Shaping a small binder for a Dabb family protein

The target is a Dabb family protein from Flavobacteriaceae, and the sequence used here may be a single domain of it.

Target sequence: MEKTNNIEEKFIHLVYFWLKHPENTNDRKAFEQAMQKFLNTTKFAHNKHFGKPAATKRPVVDDSYTYCLKVTFKDIDEHNNYQIEPAHKLFIEEAKPLWERVLIYDSEM

The site combines target loop residues K43, F44 and E85 with a helical surface that includes N80, N81, I84, P86, K89 and E93. A 75-residue minibinder faces it with its first and second helices.

Starting binder: NNNLSDDESSPESELLMEYLLEGAKALYKQKIKKDPNFDLDKVYKKFSKVYKDDYTKKQLKRFQKLLKEIKKAAQ

Modelled complex:
């Protein structure tokens, strides 16, 4: 575990995406390219994680989603700045046509 | 890459500036409902510092001017 990031993680933003066609490799590639571009250009998101369901199998594990994004912020103000930065809007325009459902959990200390 | 001069704006950077302006207006409308002292100058200062290499000085000044107009119209 890397601990060199000293930004407090008081605000955690978790996003789960369900693609319209999760078996379509072109759609997956397009989503992943849009997300990689976003994560490389966002100025306000920290401690980024982008992944797929892990290979865990327990009754309480929901592995029905296609992708998971986690980012952290110092506070709600930085979360608000993240929401309005141009990279975020561009990501939404590129990726929204590909997904059918999004679920967000925002958690604060 | 070097800092952009005022004449080096691109069509892509103009589109992204439009996104920034739309987002800032929406954020202000949301925030003023719960915090009438919400400070758009703080938003400008943070964004201009963070995006200094992505936009020209002319684009950033346009952003500042529009934020002042939004604040004035809400008063």
């Amino acid at each position: 575990m890397e601990k060199t990031n000293n930004i407090e993680e008081k605000f955690i933003h978790l996003v789960y995406f369900w693609l319209k066609h999760p078996e379509n490799t072109n759609d997956r590639k397009a989503f992943e390219q849009a997300m990689q571009k976003f994560l490389n250009t966002t100025k306000f998101a920290h401690n980024k994680h982008f992944g797929k369901p892990a290979a865990t199998k327990r009754p309480v594990v929901d592995d029905s989603y296609t992708y998971c994004l986690k980012v952290t912020f110092k506070d709600i103000d930085e979360h608000n700045n993240y929401q309005i930065e141009p990279a975020h809007k561009l990501f939404i325009e590129e990726a929204k046509p590909l997904w059918e459902r999004v679920l967000i959990y925002d958690s604060e200390m | 890459n070097n800092n952009l001069s005022d004449d080096e704006s691109s069509p892509e950077s103009e589109l992204l500036m439009e996104y920034l302006l739309e987002g800032a207006k929406a954020l202000y409308k949301q925030k003023i409902k719960k915090d009438p002292n919400f400070d758009l100058d703080k938003v400008y200062k943070k964004f201009s510092k963070v995006y200094k290499d992505d936009y020209t000085k002319k684009q950033l000044k346009r952003f500042q001017k529009l934020l002042k107009e939004i604040k004035k119209a809400a008063q």

Every structure and outcome here is a computed prediction, with no laboratory measurement behind it. Each step makes one or two swaps in the current lead, the best design so far, and is judged against it.

1. What happens with A24L in the binder's first helix and Y51E in its second? Predicted binding is much weaker. Binder A24 only grazes target I84, while Y51 rests against target K43 and P86 and hydrogen-bonds to E85. The variant has no reliable placement on the target. Glutamate may be repelled by E85, and leucine may crowd I84, but the pairing hides which matters more.

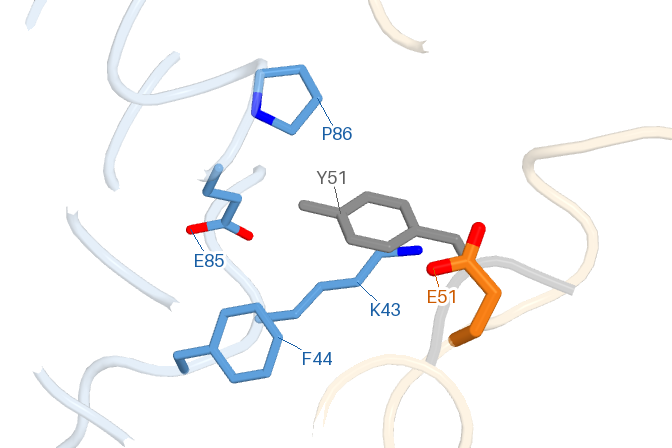
Y51E beside target K43, F44, E85 and P86, with the old side chain gray, the new one orange and target residues blue. These views use one predicted model apiece and draw its polar contacts as dashes; the text follows the consensus of the predictions, so the two can differ.

2. How does Y51P fare by itself? It is strongly disfavored by the calculation, which no longer settles on a bound arrangement. Proline can neither cover target K43 and P86 as tyrosine does nor donate a hydrogen bond to E85. It may also distort the second helix.

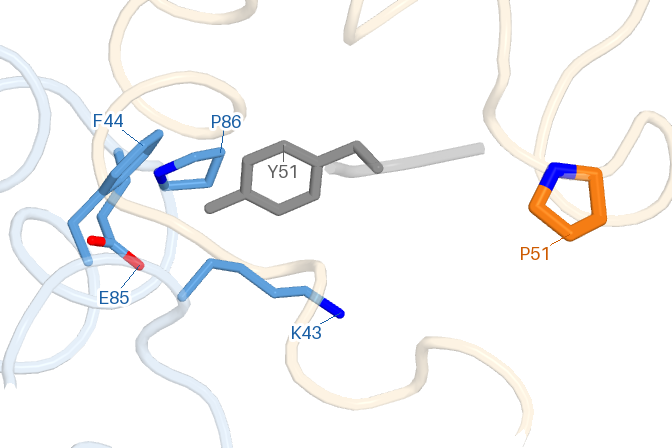
Y51P laid onto the earlier design's pose, with target K43, F44, E85 and P86.

3. What comes of Y19N and K31G, both in the first helix? Predicted affinity falls sharply, and the binder's position becomes uncertain. Binder Y19 lies across target P86, K89, L90 and E93, whereas K31 just brushes N80. Losing the broad ring is a plausible cause, though glycine could also loosen the helix.

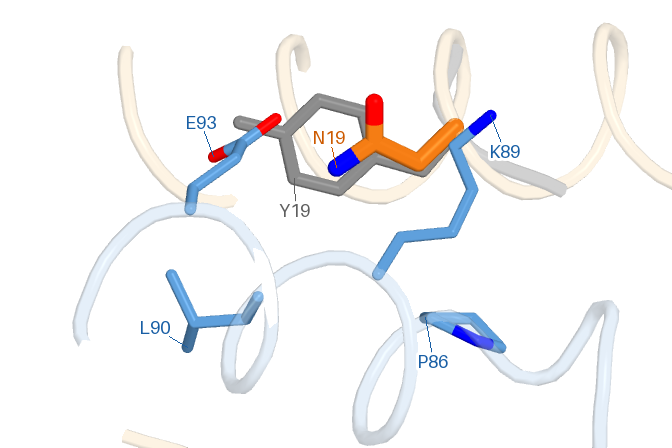
Y19N with target P86, K89, L90 and E93.

4. What does F47S do in the second helix? It is expected to hurt. Binder F47 nestles among target F44, N81, I84 and E85, and with serine there is no dependable model of the complex. A small polar side chain probably leaves the space between the nonpolar F44 and I84 unfilled.

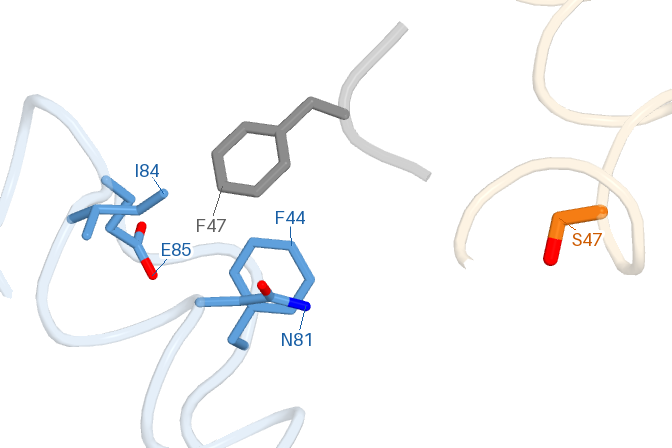
F47S laid onto the earlier design's pose, with target F44, N81, I84 and E85.

5. How do E12L and A24Q perform in the first helix? The pair is predicted to be highly deleterious, leaving no clear binding mode. Binder E12 has no lasting contact with the target, and A24 sits at the edge of target I84. As in step 1, a larger residue at 24 may not fit, but an effect of E12L cannot be excluded.

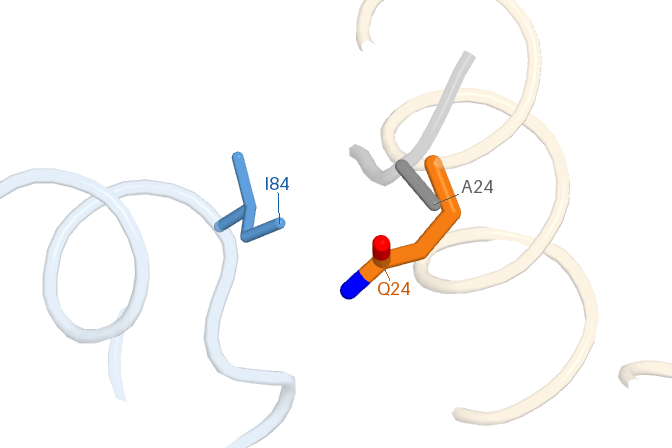
A24Q with target I84.

6. What about Y51N? Predicted binding is far weaker, and the calculation cannot place the binder with confidence. Asparagine can donate hydrogen bonds, but it is probably too short to reach target E85 while covering K43 and P86. Like glutamate and proline, it lacks tyrosine's combination of ring and hydroxyl.

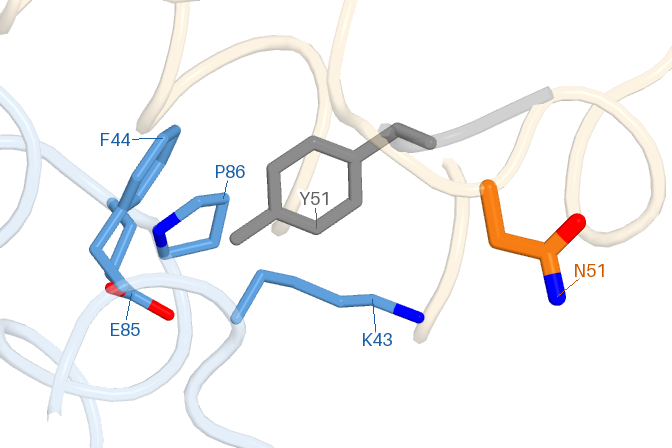
Y51N laid onto the earlier design's pose, with target K43, F44, E85 and P86.

7. What is the effect of L16W in the first helix? Predicted affinity falls. Binder L16 leans on target P86, and tryptophan keeps that contact while also reaching A87. The contacts do not explain the decline, though the rigid, bulky ring may sit awkwardly here.

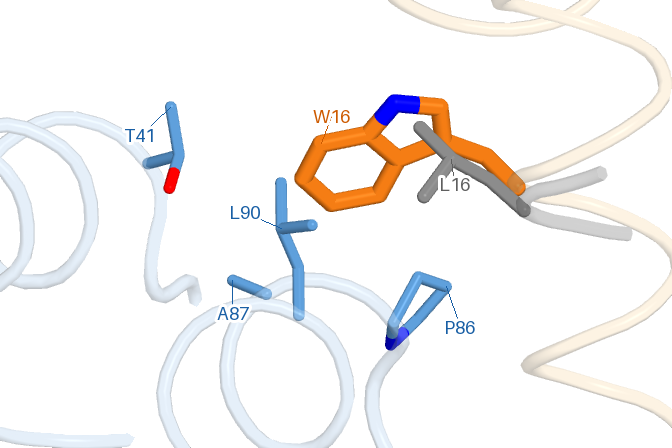
L16W with target T41, P86, A87 and L90.

8. How does V50K fare in the second helix? Predicted binding is stronger, and this variant becomes the current lead. Like valine, the lysine lies against target K43 and F44, but it adds hydrogen bonds with K43 involving the backbone of each residue. Its long carbon chain seems to preserve the packing while the new bonds secure the loop. Elsewhere, binder Y28 meets target N80 and hydrogen-bonds to N81, and binder K46 trades target F44 for a salt bridge with D75. Binder Y19 lets go of target L90.

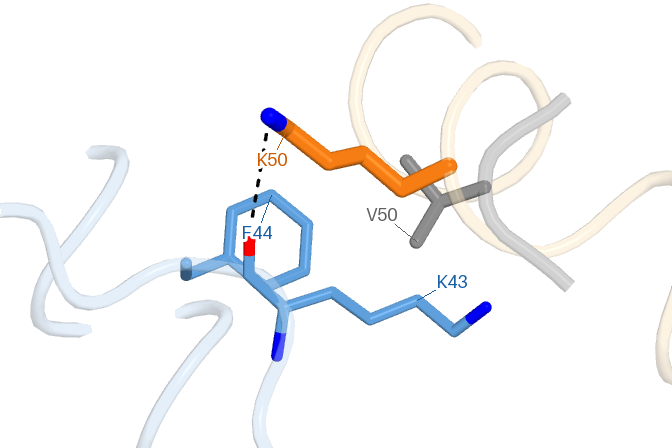
V50K with target K43 and F44.

9. What follows from Y19M in the first helix and V43F in the second? Together they are expected to hurt badly, and no convincing complex emerges. In the current lead, binder Y19 covers target P86 and K89 and hydrogen-bonds to E93, a bond methionine cannot supply. Binder V43 only skims target N81, so phenylalanine could be too large. Either swap could be responsible.

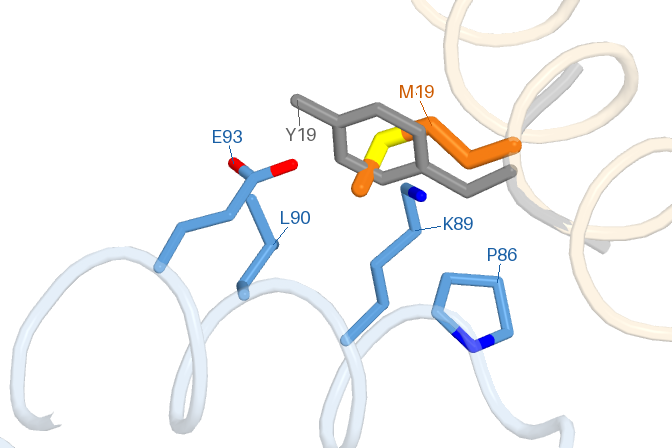
Y19M with target P86, K89, L90 and E93.

10. What happens with L16M in the first helix and K46D in the second? The pair is favored by the calculation, and both swaps join K50 in the current lead. Methionine keeps leucine's contact with target P86, perhaps fitting more easily than the stiff tryptophan. Aspartate gives up the salt bridge to target D75 and only lightly meets F44 and N81, while binder F47 loses N81. These contacts do not account for the gain, and neither swap can claim it alone.

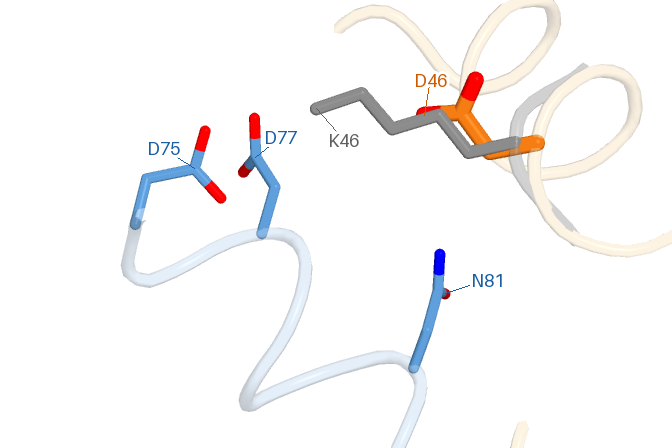
K46D with target D75, D77 and N81.

11. How do L27P in the first helix and Y51F in the second turn out? Predicted affinity falls steeply, with no trustworthy bound position. Binder L27 rests on target N80 and I84, and proline there probably bends the helix. Phenylalanine retains the ring at 51 but loses the hydrogen bond to target E85. Because the proline could suffice to explain the result, the hydroxyl's own value remains uncertain.

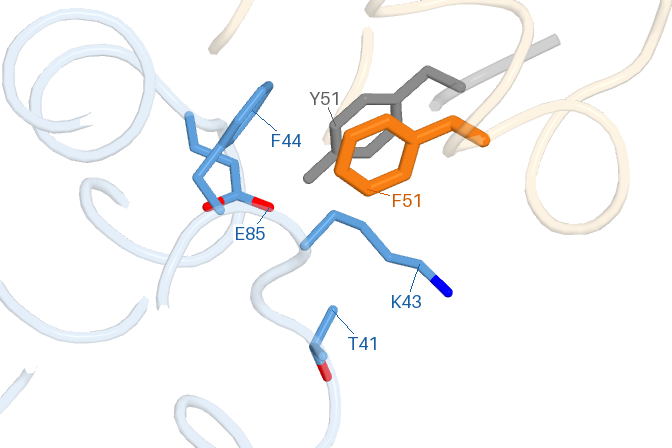
Y51F with target T41, K43, F44 and E85.

12. What do A26K in the first helix and Y55F in a binder loop bring? They are predicted to be beneficial, and both are carried into the current lead. Position 26 makes no persistent target contact before or after, and either ring at 55 only grazes target P86. Elsewhere, binder D46 settles against target F44, F47 regains N81 and Y51 regains P86, while binder F63 leaves I84. The benefit may come indirectly from a reseating of the second helix, and it cannot be assigned to either swap.

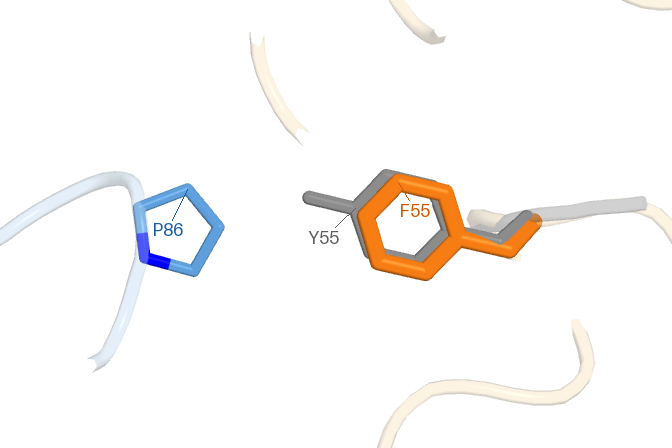
Y55F with target P86.

13. What does A24Y do alone? It is strongly disfavored by the calculation. Alanine's methyl group just reaches target I84, and with tyrosine the binder finds no well-defined seat. This isolated swap suggests that there is little room at 24, which also fits the leucine and glutamine results.

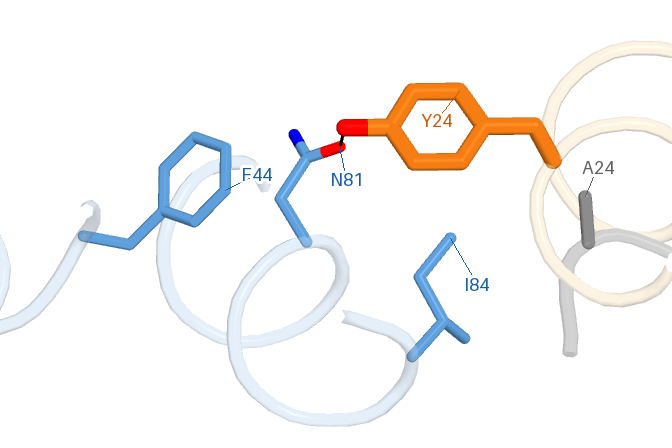
A24Y with target F44, N81 and I84.

14. And A24E with K31M, both in the first helix? Predicted binding is much weaker, and the arrangement of the complex is unresolved. The original residues make only glancing contacts, A24 with target I84 and K31 with N80. Glutamate brings bulk and charge beside a nonpolar residue, consistent with crowding at 24, although K31M may contribute.

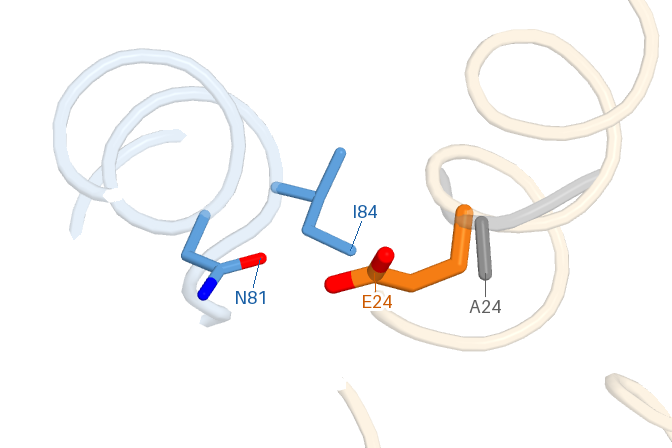
A24E laid onto the earlier design's pose, with target N81 and I84.

15. What results from L20M in the first helix and D46W in the second? The combination is predicted to be very deleterious. Binder residue 20 keeps target P86 but loses I84, while tryptophan at 46 keeps F44 and adds N81. The binder shifts, and its E12 now meets target L90 and forms a salt bridge with K37. Meanwhile, binder Y19 loses its hydrogen bond to target E93, and L27 and Y28 come off N80. The new contacts apparently do not repay those lost along the first helix.

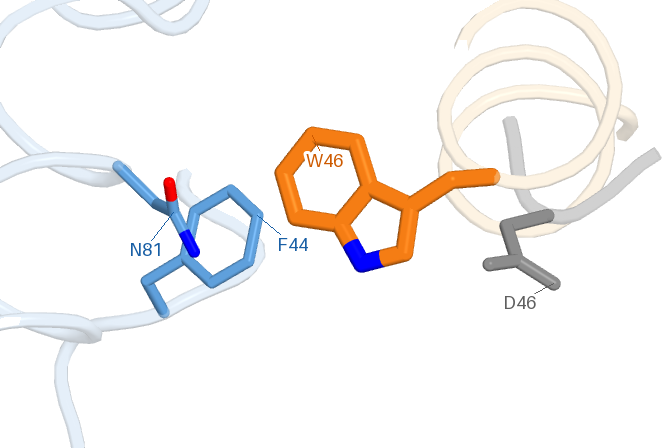
D46W with target F44 and N81, the old binder laid onto the new pose.

16. How do L20Y in the first helix and F47M in the second fare? Predicted affinity falls a long way, and the binder has no assured placement. Binder L20 fits against target I84 and P86, where tyrosine may be too bulky. Methionine at 47 is nonpolar but, like serine, lacks the flat ring that sits among target F44, N81, I84 and E85. Their separate effects are unknown.

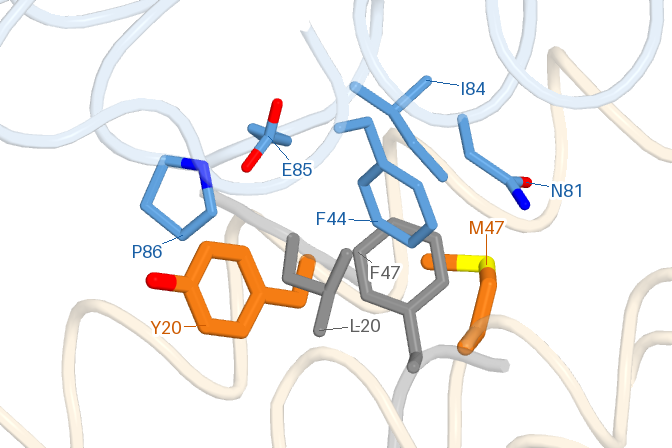
F47M and L20Y laid onto the earlier design's pose, with target F44, N81, I84, E85 and P86.

The best design overall comes from step 12 and carries L16M, A26K, K46D, V50K and Y55F. Its predicted binding is far stronger than the starting binder's, and its interface is modelled with confidence.

Final binder: NNNLSDDESSPESELMMEYLLEGAKKLYKQKIKKDPNFDLDKVYKDFSKKYKDDFTKKQLKRFQKLLKEIKKAAQ

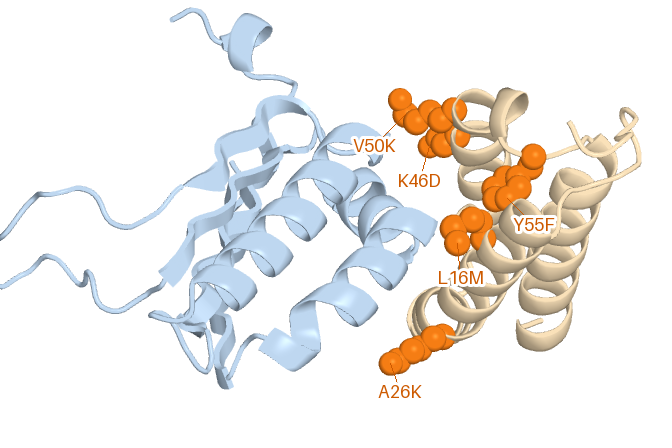
The whole final complex, with the target pale blue, the binder pale orange and side chains that differ from the start as orange spheres.

What does this target want from a binder? The predictions favor nonpolar cover for target F44, I84 and P86, bordered by hydrogen bonds. On the binder's second helix, single swaps support phenylalanine at 47, tyrosine at 51 to reach target E85, and lysine at 50 to engage the K43 loop. Binder D54 adds a salt bridge to target K43, though it is never varied.

On the first helix, the favored design uses medium-sized nonpolar side chains at 16, 20 and 27, with Y19 bonding to target E93 and Y28 to N81. The evidence for 19, 20 and 27 comes only from paired swaps, and 28 is untested. The calculations argue against enlarging A24, putting tryptophan at 16, shrinking the aromatic residues at 47 and 51, or introducing proline into the contacting helices.